Antibody Fv design against the manganese transport regulator

A lone phenylalanine near the end of a helix stood out among the aliphatic, polar and charged residues of this site on the manganese transport regulator. The binder was an antibody Fv, and its VH and VL residues are numbered sequentially along each chain, not by an antibody scheme. All structures here were predicted, and every statement about binding was computed from their interfaces rather than measured.

Target sequence: MRTLRSKTVAVSATKEDYVRAIYLLQNSPKGATVTDIALRLGLRKSTVSERIKELVKDGLVTADPYADISLTKEGVFLGEKMTYKHRIIEVFLNDVLKVPKNKIHEEAERLEHAVSDDVIKRLAKFLEHPTSDPHGSDIPKIKKWN

Starting design: VH: QVQLQESGPGLVKPSETLSLTCTVSGFSIGFYQWHWVRQAPGKGLEWLGVIDVFRNTEYNTPFTSRLTISVDTSKNQFSLKLSSVTAADTAVYYCARGITSPLAHWGQGTLVTVSS VL: EIVLTQSPDFQSVTPKEKVTITCRASQSVAKRLHWYQQKPDQSPKLLIKHASTLQSGIPSRFSGSGSGTDFTLTINSLEAEDAATYYCQQSYDPPYTFGQGTKLEIK

Co-folded model of the target and the binder:
């Protein structure tokens, strides 16, 4: 079923998606593993391993043979920012536009990569700075943008 | 600064329609959620209903047949109409603004007494 | 409809003491639980939004906690001006119900 997925996965999954997945997993009891990243993104482990190498080269991820996958400082900033955008967009979609809670995640994933930092800051202000998303997950605080 | 002020008759006869208006200043009414809340003397707060950005309404269950909330954007006002009132509808009526609901902005409240 | 039950209904407290008020929801409201203060003859004032976020301009002696069904408002070192009635409200699903209120009096 997923034979064309490796070609379409490059279209449907971005480096930002990988960074956000690692960001969310690194606080779990097991940390960020290739297996859990692959499971979260719906990809093969081999595809994830190849992309991790690219992210290391980009300075977003570190992957030591003796340690779990982790984010660099730049990777953490990107991961926090993407999670912030995602969850602010979810609040807007559910609370203002009345999109059902079971549909907001998919819609937010489409929008988060295209929305500028300035627009997200304006949207957060309009929403009066929510601190949790409609499902109860915390919205990270972004202290410095850029 | 956003300000809300309720207005309308303080005395309404039983079986008639209670009609209140909330005048909004300092912001356009078109982008928020507008709530009515009431409080009977000596009692707690009772949420009545809300009108959203699409002008859809949600009403508290006991009021679904009697309550209408509407918006007049040209006057920057929203209104409450409660039909077939009884003495049990005697209360202070508040208008309030929300975005993601909490209600951070409230009017001063207006007492409406239902009596013959 | 989601019912919010506050405890206690009344509390008489000494200044500078710690006060805890609870709110229990009949079903999960995630973090969509808010706290209001109402003084006699005044409009309600938002204190805490989204379970734990202090509203701008509210003294830091007020704090909130909880998620799901069990929520707490805490006032550290109570002051005389804190004599009021406190309400919780949920915004998870309409109708956006209030708790029955908790009246605090100063001894």
């Amino acid at each position: 079923m997923r034979t064309l997925r490796s070609k379409t996965v490059a279209v449907s999954a971005t480096k930002e998606d990988y960074v956000r997945a690692i960001y969310l997993l690194q606080n779990s009891p097991k940390g960020a593993t290739v297996t859990d990243i692959a499971l979260r993104l719906g990809l093969r482990k081999s595809t994830v391993s190849e992309r991790i190498k690219e992210l290391v080269k980009d300075g977003l991820v570190t992957a030591d043979p003796y340690a779990d996958i982790s984010l660099t400082k730049e990777g953490v900033f990107l991961g926090e920012k993407m999670t912030y955008k995602h969850r602010i967009i979810e609040v807007f979609l559910n609370d203002v536009l009345k999109v059902p809670k079971n549909k907001i995640h998919e819609e937010a994933e489409r929008l988060e990569h295209a929305v500028s930092d300035d627009v997200i800051k304006r949207l957060a202000k309009f929403l009066e700075h929510p601190t949790s998303d409609p499902h109860g997950s915390d919205i990270p605080k972004i202290k410095k943008w850029n | 600064q956003v300000q809300l002020q309720e207005s309308g008759p303080g005395l309404v006869k039983p079986s008639e329609t209670l009609s209140l208006t909330c005048t909004v200043s300092g912001f356009s009414i078109g982008f928020y959620q507008w709530h009515w809340v009431r409080q009977a003397p000596g009692k707690g707060l009772e949420w009545l209903g809300v009108i959203d950005v699409f002008r859809n309404t949600e009403y508290n269950t006991p009021f679904t047949s009697r309550l209408t909330i509407s918006v007049d954007t040209s006057k920057n006002q929203f209104s409450l109409k409660l039909s077939s009132v009884t003495a049990a509808d005697t209360a202070v009526y508040y208008c309030a603004r929300g975005i993601t609901s909490p209600l951070a902005h409230w009017g001063q409240g207006t007492l409406v007494t239902v009596s013959s | 409809e989601i019912v919010l039950t506050q405890s206690p209904d009344f509390q008489s407290v000494t200044p500078k003491e710690k006060v805890t008020i609870t709110c229990r929801a009949s079903q999960s409201v995630a973090k969509r639980l808010h706290w209001y203060q109402q003084k006699p003859d005044q409009s309600p004032k938002l204190l805490i939004k989204h379970a734990s976020t202090l509203q701008s301009g509210i003294p830091s002696r007020f704090s909130g906690s909880g998620s799901g069904t069990d929520f707490t408002l805490t006032i550290n070192s109570l002051e005389a001006e804190d004599a009021a009635t406190y309400y919780c409200q949920q915004s998870y699903d309409p109708p956006y119900t209030f708790g029955q209120g908790t009246k605090l009096e100063i001894k």

Each candidate was made from, and compared with, the best design up to that point, called the parent.

The first candidate carried VH R97E + VL T53S, in CDR-H3 and CDR-L2. The starting design could not be placed reliably on the target, so neither old residue had assignable contacts. The pair was predicted to impair binding and was dropped. The candidate had no dependable placement either, leaving the decline unexplained.

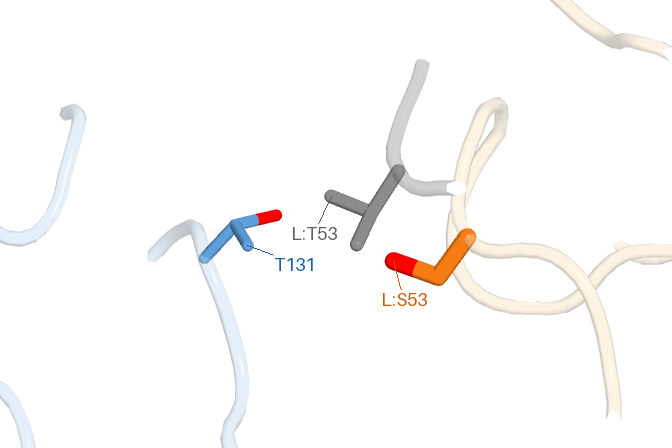
VL T53S beside target Thr131, with the old side chain in gray, the new one in orange and the target in blue. Throughout, dashed lines are the polar contacts of just the one model drawn; the description keeps to bonds found in a majority of the models.

VH I99D + VL Y92W put an acid in CDR-H3 and a larger ring in CDR-L3, again replacing residues with unknown partners. This candidate was predicted to bind more weakly, and the starting design remained the parent. Its position on the target was too uncertain to suggest a cause.

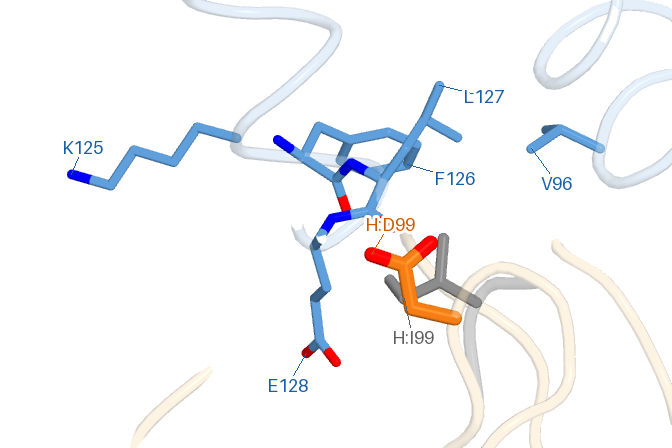
VH I99D with target Val96, Lys125, Phe126, Leu127 and Glu128.

VL Y92D+P94Y changed a tyrosine and a proline in CDR-L3, neither with established contacts. The edits were predicted to improve binding and were carried forward. The Fv now took a definite position, in which VL Asp92 formed a salt bridge with target Lys101 and VL Tyr94 hydrogen-bonded to target Lys98. A carboxylate and a hydroxyl both suit lysine amino groups and plausibly helped anchor the loop, although their contributions could not be separated.

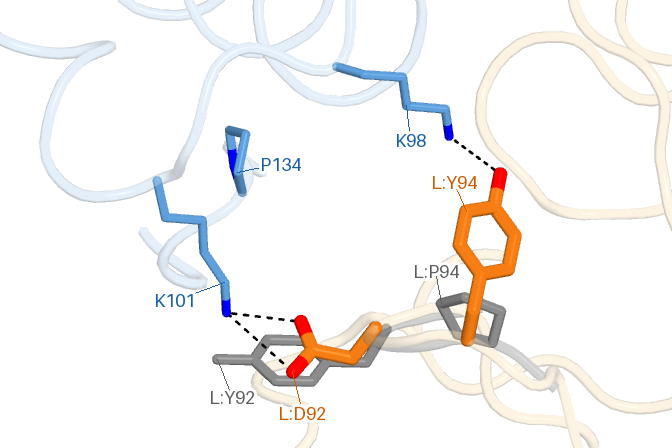
VL Y92D+P94Y with target Lys98, Lys101 and Pro134.

In CDR-H1, VH Q33E replaced a glutamine that hydrogen-bonded to the backbone of target Asp95. The resulting Fv was predicted to bind more tightly and became the parent. VH Glu33 traded that bond for a salt bridge with target Lys98, while neighbouring VH Tyr32 gained a hydrogen bond to the backbone of target Phe126. Glutamate is nearly the same size as glutamine, so the benefit probably came from placing a negative charge beside the lysine.

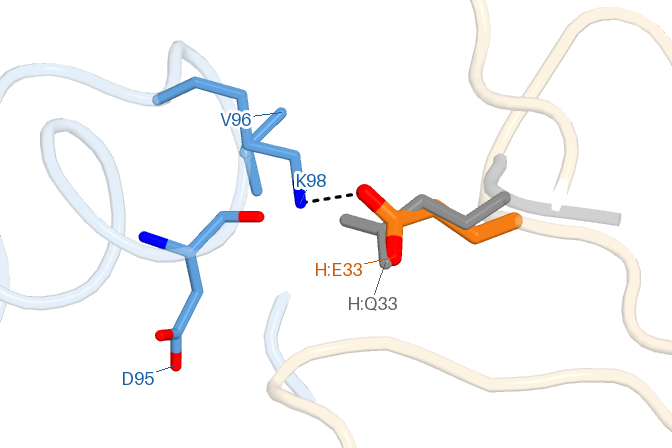
VH Q33E with target Asp95, Val96 and Lys98.

VH I99W+S101G altered CDR-H3, where Ile99 rested against target Phe126, Leu127 and Glu128, and Ser101 only grazed target Asp95. Together the edits were predicted to improve binding, and both were kept. VH Trp99 lay against target Val96, Phe126 and Glu128 and hydrogen-bonded to the Phe126 backbone, while VH Gly101 made no lasting contact. Nearby, VH Thr100 moved its contact from target Val91 to Asp95, and VH Tyr32 lost both its packing and its hydrogen bond with target Phe126. An indole offers a broad nonpolar face and a hydrogen-bond donor, which may suit this patch, but the backbone freedom of glycine could also have helped.

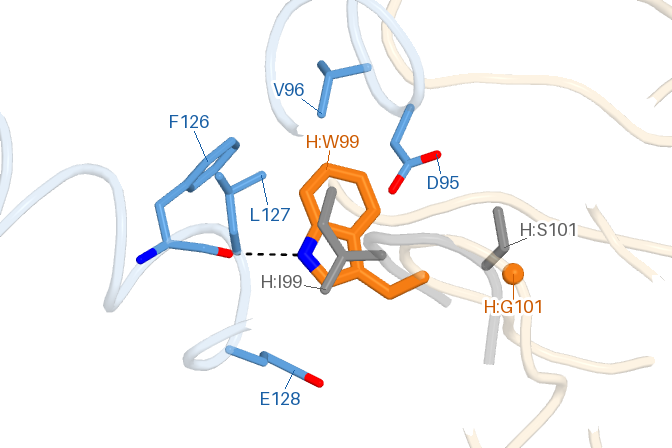
VH I99W+S101G with target Asp95, Val96, Phe126, Leu127 and Glu128.

Next came VH G30A + VL T53S. The CDR-H1 glycine had no consistent partner, and the CDR-L2 threonine just brushed target Thr131. Predicted binding was essentially unchanged, so the parent stayed. VH Ala30 also lacked a steady contact, and although VL Ser53 hydrogen-bonded to target Thr131, that bond brought no evident benefit.

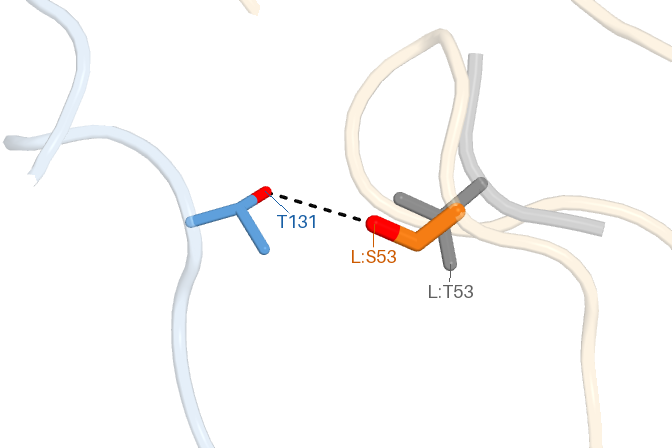
VL T53S with target Thr131.

VH Y32S+D52N edited residues at the margins of contact: Tyr32 in CDR-H1 by now only skimmed target Glu128, and Asp52 in CDR-H2 scarcely reached target Lys98. The candidate was predicted to bind more tightly and replaced the parent. VH Ser32 had no persistent contact and VH Asn52 stayed at the fringe of target Lys98, so the contacts did not explain the gain. Removing a bulky ring that had lost its earlier role was one possibility, but neither edit was tried alone.

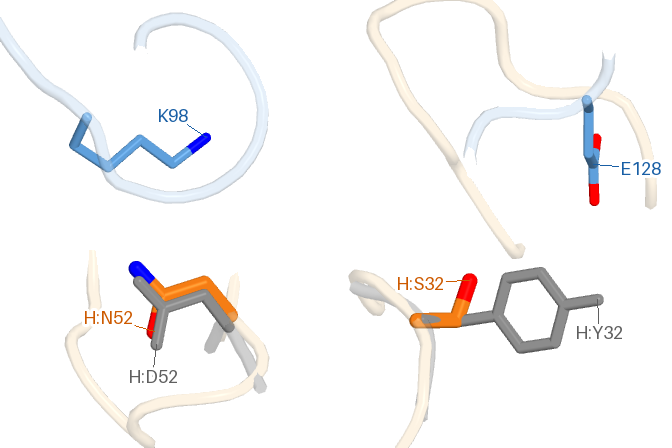
VH Y32S+D52N with target Lys98 and Glu128.

VH T100N exchanged the CDR-H3 threonine that sat against target Asp95 for an asparagine. This edit was predicted to impair binding and was not kept. VH Asn100 preserved the packing and even added a hydrogen bond to the backbone of target Leu127. Perhaps the compact, branched threonine held the loop in a better shape, or the new bond did not repay the cost of stripping water from an amide.

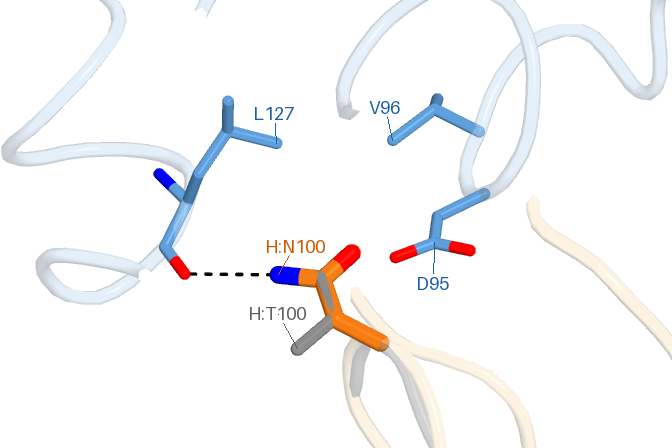
VH T100N with target Asp95, Val96 and Leu127.

VH N52V+R97S removed the CDR-H2 asparagine that lightly touched target Lys98 and the CDR-H3 arginine that formed a salt bridge with target Glu128. The Fv was predicted to bind far more weakly, and the parent was retained. No reliable placement on the target remained. Loss of the salt bridge was the likelier cause, consistent with the earlier decline of the candidate containing VH R97E, though in both cases a second edit could have contributed.

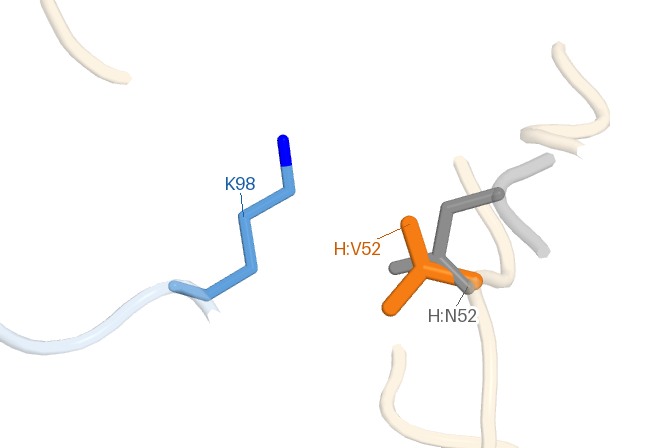
VH N52V with target Lys98.

VH W99Y + VL Y94D changed both CDR3 loops. In the parent, VH Trp99 covered target Val96, Phe126, Leu127 and Glu128 and bonded to the Phe126 backbone, while VL Tyr94 hydrogen-bonded to target Lys98. The combination was predicted to impair binding severely and was discarded. It could no longer be positioned with confidence. Tyrosine may have been unable to reproduce the indole's packing and bond geometry, and aspartate, despite its suitable charge, may have been too short to reach the lysine. Either edit, or both, could have been responsible.

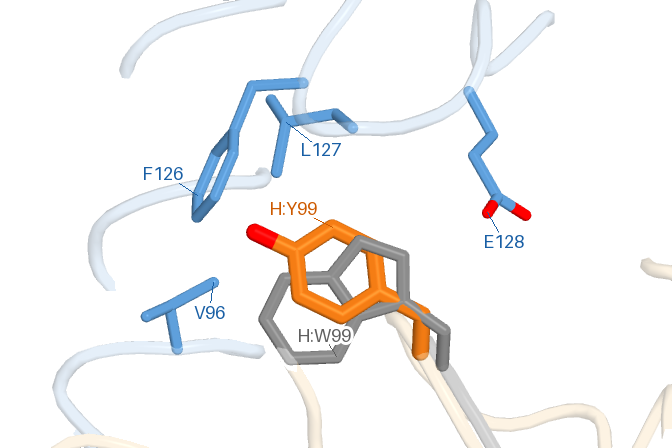
VH W99Y with target Val96, Phe126, Leu127 and Glu128.

VL T53S was then tried alone, in a parent whose threonine now hydrogen-bonded to target Thr131. It made no appreciable difference to predicted binding and was not adopted. VL Ser53 kept the bond, suggesting that either hydroxyl would serve and that the threonine's methyl group mattered little.

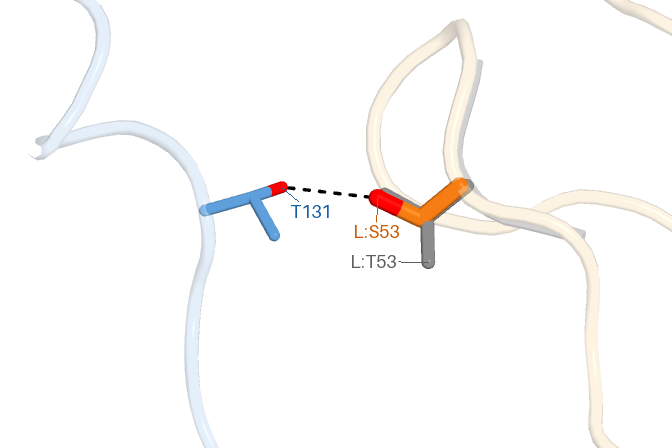
VL T53S shown next to target Thr131.

VL A30F+K31H lay in CDR-L1. There, Ala30 contacted target His135, and Lys31 ran along target Ser132 and Gly136 and formed a salt bridge with target Asp138. Predicted to bind more weakly, this candidate was set aside. VL Phe30 reached target Lys101 as well as His135, and VL His31 kept the old packing but lost the salt bridge. Histidine is shorter than lysine and mostly neutral, so the lost charge pairing may have outweighed any added packing, although the larger ring at VL position 30 might itself have been unfavorable.

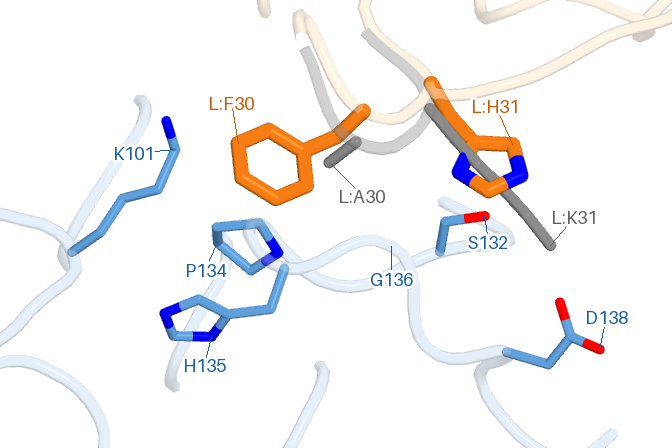
VL A30F+K31H with target Lys101, Ser132, Pro134, His135, Gly136 and Asp138.

With VL Y94W, the CDR-L3 tyrosine that hydrogen-bonded to target Lys98 became a tryptophan. The swap was predicted to impair binding, and the tyrosine stayed. VL Trp94 made only glancing contact with the lysine. Tryptophan has no hydroxyl to accept a hydrogen bond, so this position seemed to need an acceptor on a long side chain, a reading that also fitted the candidate with the short aspartate.

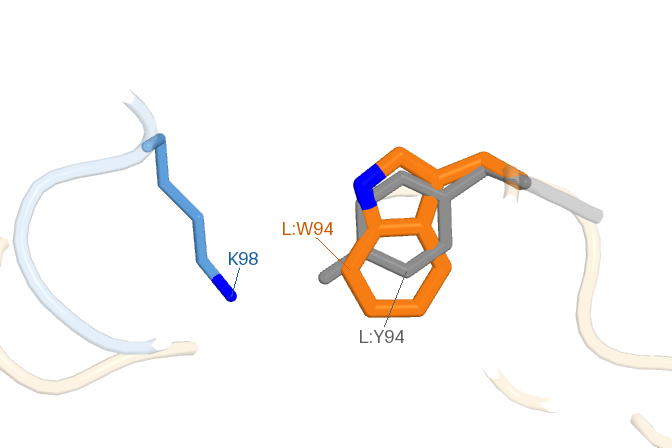
VL Y94W with target Lys98.

VH T100H + VL T53N replaced the CDR-H3 threonine lying against target Asp95 and the CDR-L2 threonine bonded to target Thr131. The candidate was predicted to bind much more weakly and was rejected. VH His100 packed against target Asp95 and Leu127, hydrogen-bonding to the former and to the backbone of the latter. VL Asn53 kept the bond to target Thr131, and VH Phe54 gained contact with target Val96. These contacts did not account for the loss. The result resembled that of VH T100N, hinting that larger residues fitted poorly there, but a cost from the VL edit could not be excluded.

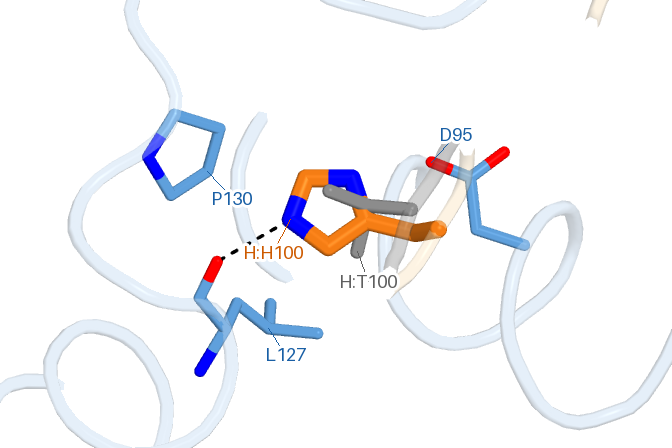
VH T100H with target Asp95, Leu127 and Pro130.

The best design overall combined VH Y32S+Q33E+D52N+I99W+S101G with VL Y92D+P94Y. It was predicted to bind far more tightly than the starting design, with moderate confidence in the modelled interface.

Final design: VH: QVQLQESGPGLVKPSETLSLTCTVSGFSIGFSEWHWVRQAPGKGLEWLGVINVFRNTEYNTPFTSRLTISVDTSKNQFSLKLSSVTAADTAVYYCARGWTGPLAHWGQGTLVTVSS VL: EIVLTQSPDFQSVTPKEKVTITCRASQSVAKRLHWYQQKPDQSPKLLIKHASTLQSGIPSRFSGSGSGTDFTLTINSLEAEDAATYYCQQSDDYPYTFGQGTKLEIK

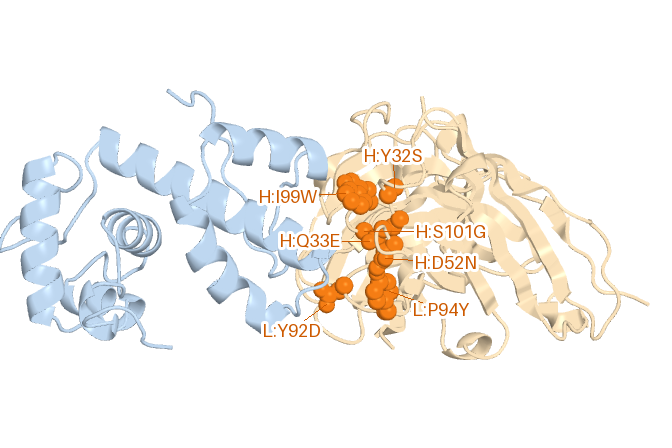
The whole final complex, with the target in pale blue, the binder in pale orange and the side chains that differ from the start as orange spheres.

Overall, the predictions favored a binder that matched the site's mixed charges and covered its nonpolar patch. Acids at VH 33 and VL 92 met target Lys98 and Lys101, respectively, and VL Tyr94 offered a hydroxyl to target Lys98. The basic residues VH Arg97, VL Lys31 and VL Arg32 paired with target Glu128, Asp138 and Asp95 in turn. VL Arg32, never edited, also bonded to target Asn94 and rested on Pro134, though it lay near the like charge of target Lys101. A tryptophan at VH 99 suited the patch around target Phe126, with further packing from VH Phe54 on target Leu97 and VL Ala30 on target His135. Threonine was preferred at VH 100, while threonine or serine served at VL 53.

The predictions disfavored asparagine at VH 100 and tryptophan at VL 94. On the less direct evidence of paired edits, they also argued against histidine at VH 100, a smaller ring at VH 99, aspartate at VL 94, and loss of the positive charge at VH 97 or VL 31. An extra hydrogen bond alone was no assurance of tighter predicted binding.